The target was an RNA-directed DNA polymerase from Pentapetalae, possibly just one domain of it.

Target sequence: MCTIRQLIVKLANKSRRSFQYVDKEELIIAHMDGGVDVFIKPPQGWPLSMSALKLVSLRSSDQNAKGISLSLLSKVEEAADSLDVDIRKSITDFVDGIEEILLEKMRADLH

Starting nanobody, numbered sequentially along the chain: QVQLVESGGGLVQAGGSLRLSCAASGRTSSIRAMGWFRQAPGKEREFVAVVRRYTGNTDYAHSVKGRFTISRDNAKNTVYLQMNSLKPEDTAVYYCAVKTRPSPDDEFDYWGQGTQVTVSS

The predicted pose of the binder on its target:
Amino acid sequence: MCTIRQLIVKLANKSRRSFQYVDKEELIIAHMDGGVDVFIKPPQGWPLSMSALKLVSLRSSDQNAKGISLSLLSKVEEAADSLDVDIRKSITDFVDGIEEILLEKMRADLH
Amino acid sequence: QVQLVESGGGLVQAGGSLRLSCAASGRTSSIRAMGWFRQAPGKEREFVAVVRRYTGNTDYAHSVKGRFTISRDNAKNTVYLQMNSLKPEDTAVYYCAVKTRPSPDDEFDYWGQGTQVTVSS
């Protein structure tokens, strides 16, 4: 039926976020505001399997890395596994949850 | 386009308790946080409490910490504010609010009509 690439393109057309799929790496890349990219590994059989998505890494672009340190990104990566399984089954919910963690930690750092 | 309806306000004696409810409808899938604010006569509207959708984390104003508890029923798209040990200073119109946009600031973009809470001494 549809490939993962085709599903990601359809998702991007319905979402405020930019997504891409890297076939050779089997990775989904979501582009968050502020220049942070979210690298996600879909489990085998996704999306049909309803298995939880896994965060591989967070990366900031050199041009948009304002106020976002590598240590902050590491803390967000560690916290992402604490998101509820139901959140991690949906690519858009997973990315929104990661963004929420990042924004919360950015607020704490400013105070 | 999110609509919010508060309920549960009323008159209560100091030391008493009330439970406020706020039901959300419309595009509820866009909600990122739900919270409560209050405005006493002649004062600026002030933050009371917030619960965040994805982490479930909560924050409270210092004046209510330990006395008020915010909670959310995801199945009903409803947020609650349990108010215990009420003081006359808690007298205000209480507003439900939601945030639908990502930002480091808690800027809420949809508001309810408000419900009056009056705490008599």

All structures and changes in binding described here were predicted by computer, and none was measured.

## Candidate 1: F108Y

F108Y was expected to hurt binding compared with the starting nanobody, the first baseline. The binder's Phe108, in CDR3, had no stable contact with the target, yet adding a hydroxyl to its ring left the complex without a reliable model. The contacts offered no explanation.

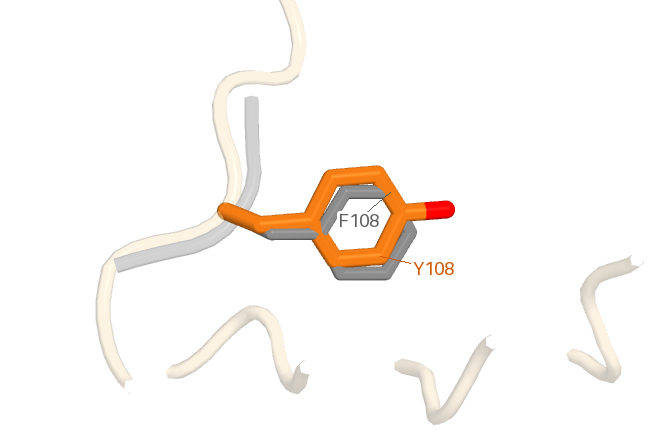
F108Y overlaid on the baseline pose, with the old side chain gray and the new one orange; target residues, blue in these close-ups, are too distant to appear here. These views use one predicted model apiece and draw its polar contacts as dashes; the text counts only contacts that most of the models share.

## Candidate 2: Y54K

Y54K was expected to hurt a great deal. In CDR2, the binder's Tyr54 lay against the target's Ile87, Asp93, Asp96, Gly97 and Glu100, hydrogen bonding to Asp96 and, through backbone, to Glu100. The lysine version could not be placed with confidence. A positive charge looks attractive among so many acids, but a thin, flexible chain probably could not replace the ring's broad surface.

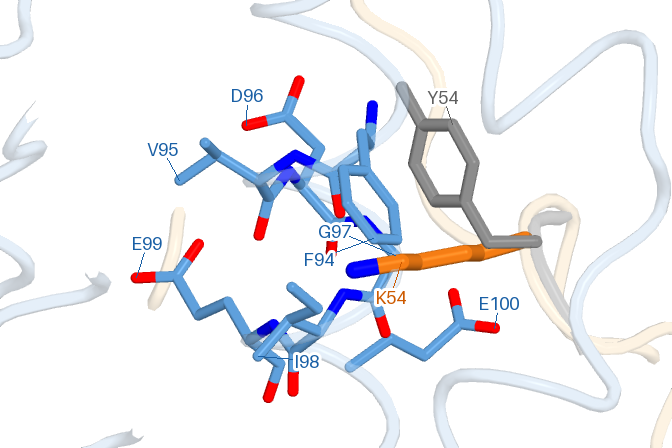
Y54K overlaid on the baseline pose, beside target residues including Asp96, Gly97 and Glu100.

## Candidate 3: Y54W/N57R

The CDR2 pair Y54W/N57R was expected to hurt severely. It disturbed both the Tyr54 site and the hydrogen bond from the binder's Asn57 to the target's Glu104, and no dependable pose emerged. Tryptophan is aromatic but lacks tyrosine's hydroxyl, while arginine is much longer than asparagine. Either might have been a poor fit.

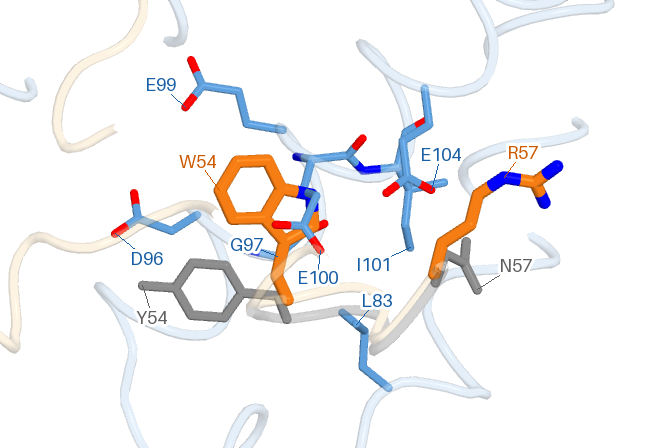
Y54W/N57R overlaid on the baseline pose, near the target's Asp96, Gly97, Glu100 and Glu104.

## Candidate 4: T55A

Small as it was, T55A was expected to hurt badly. The binder's Thr55, in CDR2, rested on the target's Glu100 and hydrogen bonded to both Glu100 and Glu104, with a backbone bond to Glu100 as well. With alanine, the binding mode became uncertain. The likely loss was threonine's hydroxyl, a compact donor well suited to neighbouring carboxylates.

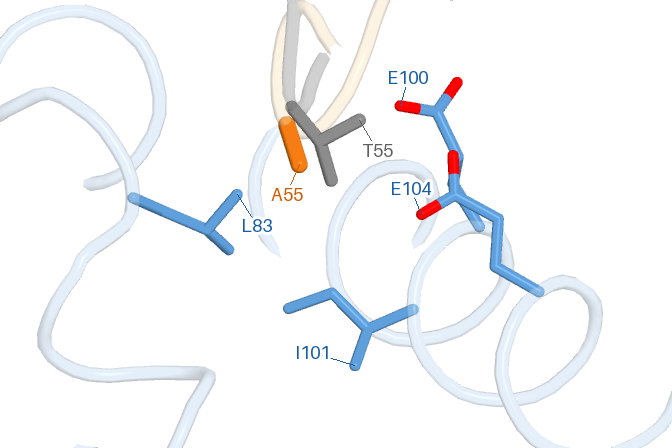
T55A overlaid on the baseline pose, with the target's Leu83, Glu100, Ile101 and Glu104.

## Candidate 5: R32H

R32H was expected to make little difference, so the baseline stayed. The binder's Arg32, in CDR1, formed salt bridges with the target's Asp96 and Glu99 but also sat near its positively charged Arg16 and Arg17. Histidine only grazed the target's Glu100, so attraction and repulsion may have been lost in similar measure.

Elsewhere, the binder's Thr55 gained contact with the target's Ile101, its Arg101 approached the target's Arg16, and its Pro104 lost a backbone hydrogen bond to the target's Arg107.

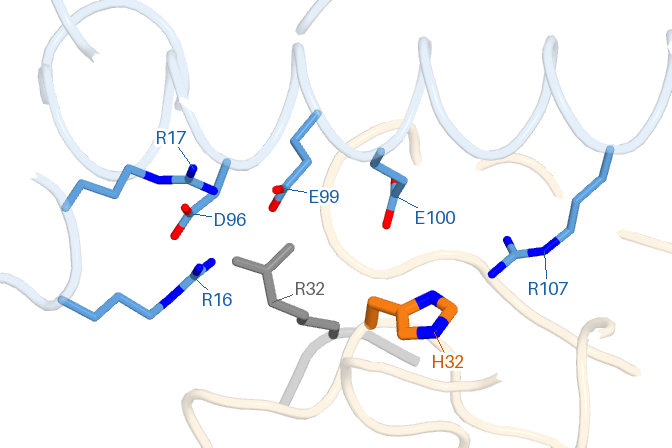
R32H among the target's Arg16, Arg17, Asp96, Glu99 and Glu100.

## Candidate 6: R32Y/K99Q

Together, R32Y/K99Q were expected to hurt. The pair removed the salt bridges of the binder's Arg32, along with the charge on Lys99 in CDR3, which lay near the target's Arg107. Relieving that repulsion might seem useful, but the model settled on no trustworthy pose, and the two effects could not be separated.

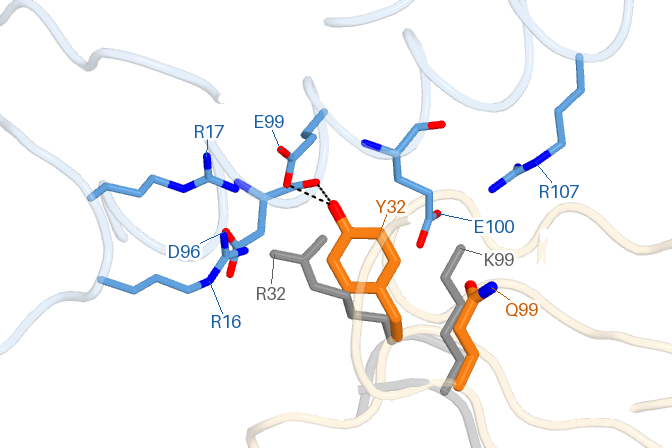
R32Y/K99Q with the target's Arg16, Arg17, Asp96, Glu99, Glu100 and Arg107.

## Candidate 7: D105N

D105N was expected to help, and it became the new baseline. At this CDR3 position, aspartate and asparagine alike only brushed the target's Arg107, so the contacts did not account for the gain. The mutation removed a negative charge while keeping nearly the same shape, and any benefit may have been indirect.

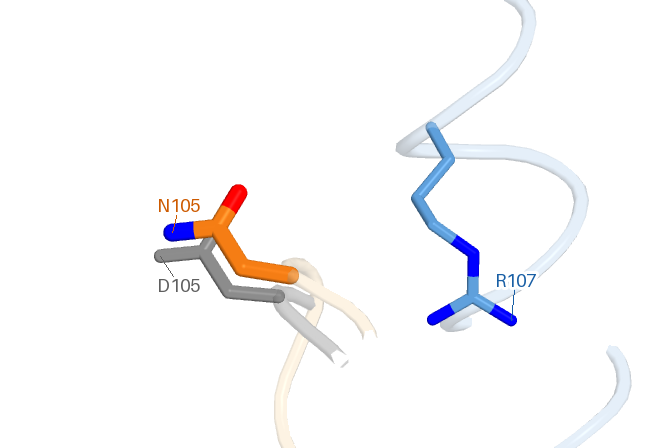
D105N next to the target's Arg107.

## Candidate 8: S103L

On the D105N baseline, S103L was expected to hurt. The binder's Ser103, in CDR3, made a backbone hydrogen bond to the target's Arg107, whereas leucine kept no lasting contact. The binder's Arg32 also lost its salt bridge to the target's Asp96, though it moved away from Arg17, and CDR2 gained contacts with the target's Glu100. The bulkier side chain may have shifted the loop and, with it, the wider interface.

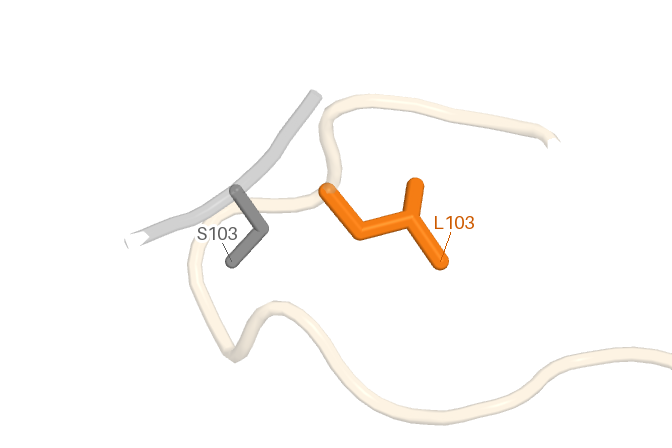
S103L with the old binder overlaid on the new pose, and no target residue near enough to be drawn.

## Candidate 9: K99I

K99I was expected to help substantially, and it joined D105N in the baseline. By this point the binder's Lys99 had a salt bridge to the target's Glu100, while still lying near Arg107. Isoleucine made no persistent contact with the target.

Around it, the binder's Arg32 left the target's Glu100 to lie against Asp96 and hydrogen bond to its backbone. The binder's Arg52 settled against Glu100, and its Arg53 lost a salt bridge to the target's Asp93. Removing the repulsion may have contributed, but the glutamine in candidate 6 was also uncharged, so isoleucine's branched, hydrophobic shape could have mattered too.

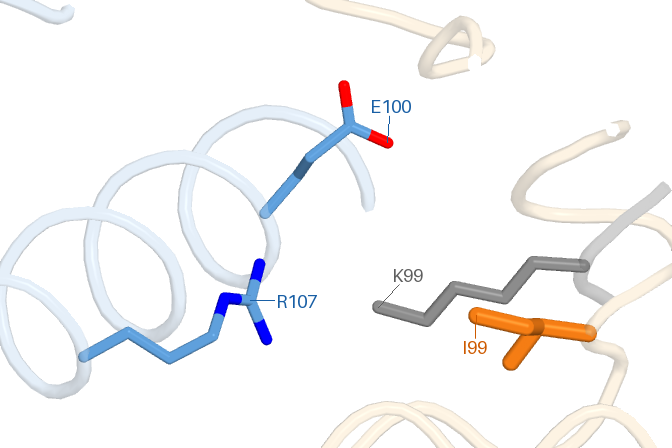
K99I with the target's Glu100 and Arg107.

## Candidate 10: R53Y/P102R

R53Y/P102R was expected to hurt heavily. The binder's Arg53, in CDR2, only skimmed the target's Asp93 and Glu100, while Pro102, in CDR3, sat against the target's Leu103. The double mutant had no convincing pose. Trading a rigid, nonpolar proline for a charged chain beside leucine was a plausible cause, though R53Y could have contributed.

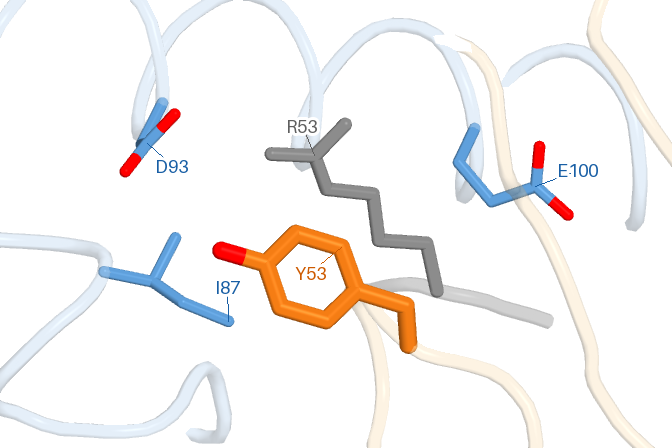
The R53Y mutation near the target's Ile87, Asp93 and Glu100.

## Candidate 11: P104V/F108Y

The CDR3 pair P104V/F108Y was expected to help, and both mutations were carried forward. The binder's Pro104 had touched the target's Leu103 and Met106. Valine kept the Met106 contact and made a backbone hydrogen bond to the target's Arg107, while Tyr108, like phenylalanine, had no regular partner on the target.

Valine plausibly suited this nonpolar patch while allowing the backbone more freedom than proline. Still, it was never tried alone, and the setback with F108Y in candidate 1 came on a different baseline, so the credit belonged to the pair.

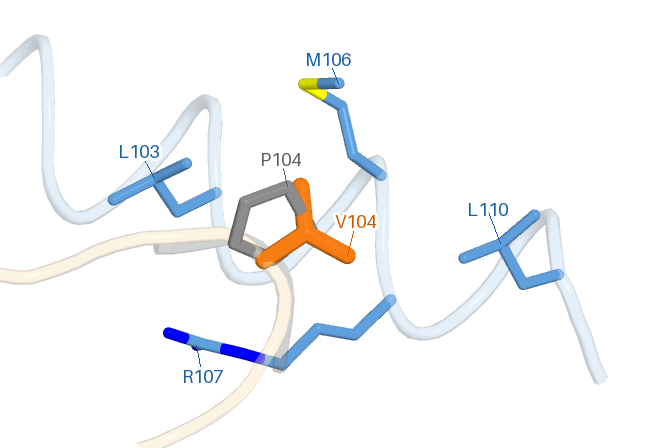
The P104V mutation beside the target's Leu103, Met106, Arg107 and Leu110.

## Candidate 12: R52E/Y54G

R52E/Y54G was expected to hurt sharply. In CDR2, the binder's Arg52 leaned on the target's Glu100 near Arg107, and Tyr54 now hydrogen bonded to the target's Asp93 as well as Asp96. No credible pose remained after the change. Glycine removed the whole ring, and glutamate, though complementary to Arg107, would have put a negative charge beside Glu100. Either could have been costly.

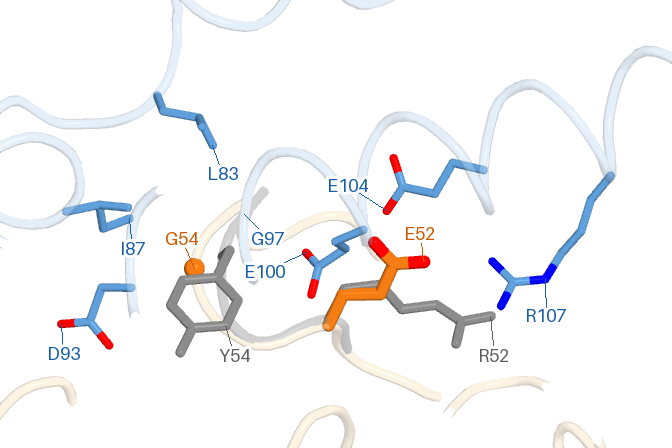
R52E/Y54G overlaid on the baseline pose, near the target's Ile87, Asp93, Glu100, Glu104 and Arg107.

## Candidate 13: D106Y

With D106Y, the mutation was expected to hurt by a wide margin. The binder's Asp106, in CDR3, formed a salt bridge with the target's Arg107. Tyrosine still lay against that arginine, but the charge pairing was gone, as was the backbone hydrogen bond from the binder's Ser103.

The binder's Arg52 gained a salt bridge to the target's Glu104, and its Thr55 reached the target's Ile101, apparently without making up the loss. Unlike position 105, this position seemed to need its negative charge.

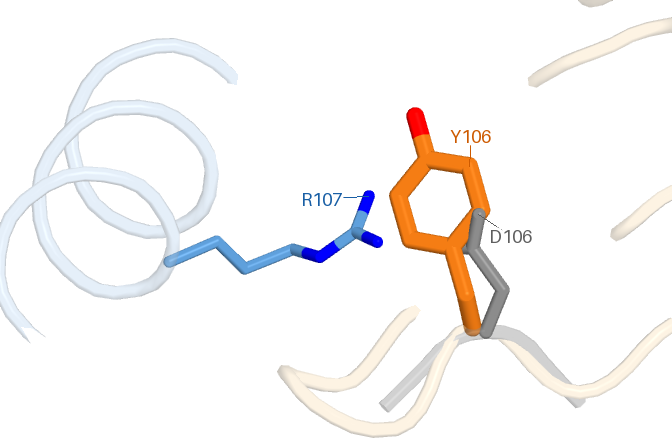
D106Y against the target's Arg107.

## Candidate 14: Y54K/T55L

Y54K/T55L was expected to hurt greatly. It stripped CDR2 of both the Tyr54 ring and the Thr55 hydroxyl that bonded to the target's Glu100 and Glu104, and the nanobody could no longer be positioned reliably. Y54K alone had fared similarly on the first baseline, so this candidate said little about leucine itself.

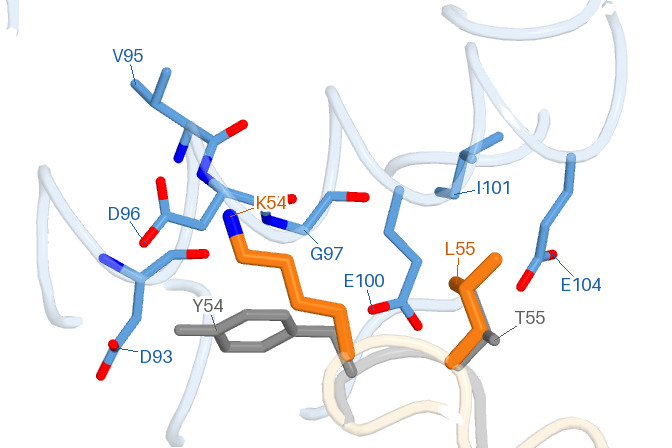
Y54K/T55L overlaid on the baseline pose, along the target's Asp93, Asp96, Gly97, Glu100 and Glu104.

## Candidate 15: R27Y/Y54R

R27Y/Y54R was expected to hurt markedly. Position 27, in the binder's CDR1, had no consistent target contact with either side chain. The nanobody adopted a different pose, in which its Arg54 formed a salt bridge with the target's Glu100 and hydrogen bonded to the backbone of Asp93. Those links probably could not replace tyrosine's broad packing, although the two mutations were not tested separately.

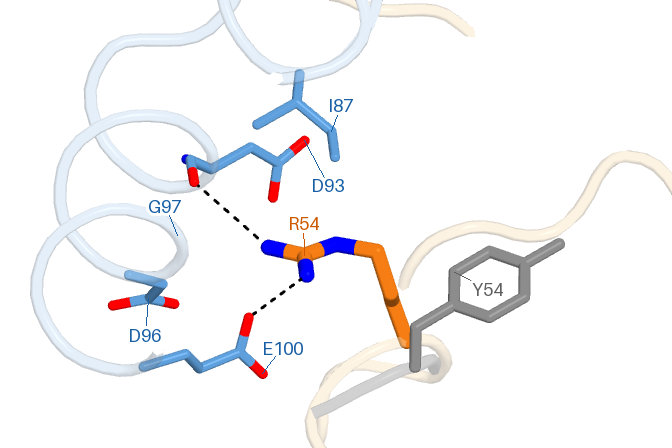
The Y54R mutation with the old binder overlaid on the new pose, near the target's Ile87, Asp93, Asp96, Gly97 and Glu100.

## Candidate 16: R53H/Y54R

R53H/Y54R was expected to hurt a lot. Histidine lost the faint contacts of the binder's Arg53, and the pose changed again. The binder's Arg54 made the same links to the target's Asp93 and Glu100 and also touched Ile87. Since Y54R was common to this candidate and the previous one, losing the tyrosine was the simplest inference for both.

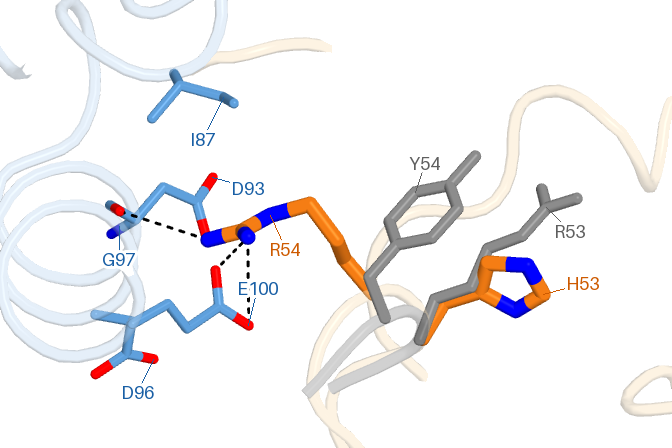
R53H/Y54R with the old binder overlaid on the new pose, near the target's Ile87, Asp93, Asp96, Gly97 and Glu100.

## Candidate 17: S103G

S103G was expected neither to help nor to hurt appreciably, and it was not kept. Glycine preserved the backbone hydrogen bond that the binder's Ser103 made to the target's Arg107. Taken with S103L, this suggested that the serine hydroxyl was dispensable but that the position was better kept small.

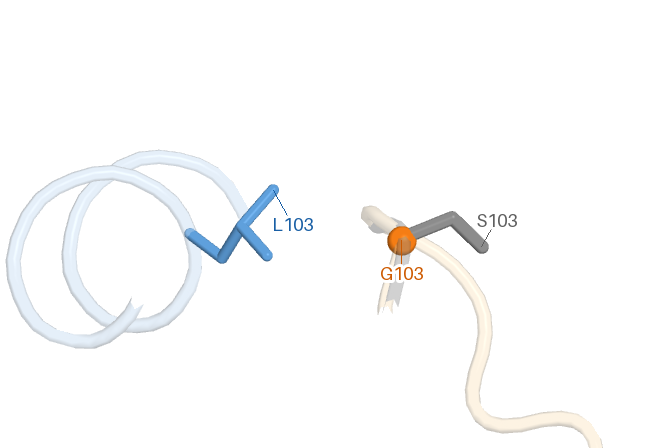
S103G near the target's Leu103.

## What the predictions favored

The best design carried K99I/P104V/D105N/F108Y, all in CDR3. It had a confidently modelled interface and was expected to bind far better than the starting nanobody.

Final sequence: QVQLVESGGGLVQAGGSLRLSCAASGRTSSIRAMGWFRQAPGKEREFVAVVRRYTGNTDYAHSVKGRFTISRDNAKNTVYLQMNSLKPEDTAVYYCAVITRPSVNDEYDYWGQGTQVTVSS

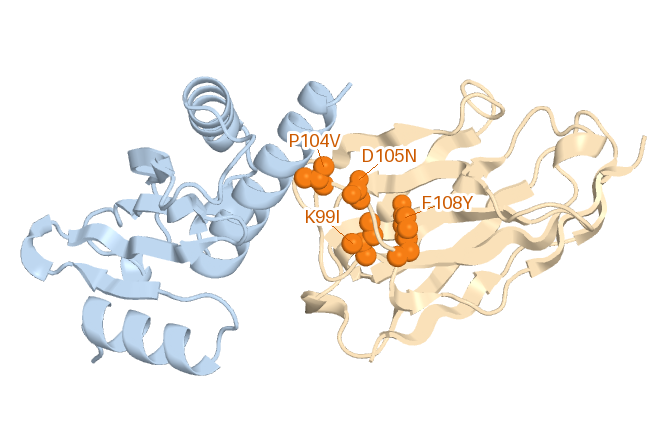
The whole final complex, with the target pale blue, the binder pale orange and side chains that differ from the start as orange spheres.

On the target's acidic helical surface, the predictions favored compact hydrogen bond donors and a well-fitted ring. The binder's Tyr54 covered the patch around the target's Ile87, Asp93, Asp96, Gly97 and Glu100, while its Thr55 bonded to Glu100 and Glu104, and its Asn57 to Glu104. The binder's Arg52 rested on Glu100, and its Arg32 paired with Asp96 and Glu99, though histidine served about as well at 32.

Around the target's Leu103, Met106 and Arg107, the predictions favored nonpolar binder residues at 102 and 104, a small one at 103 and aspartate at 106 for the salt bridge. Just off the contact surface, they preferred isoleucine to lysine at 99 and asparagine to aspartate at 105.

The changes to avoid were replacing Tyr54, even with a positive charge, removing the Thr55 hydroxyl, adding bulk at 103 and giving up the pairing of the binder's Asp106 with the target's Arg107.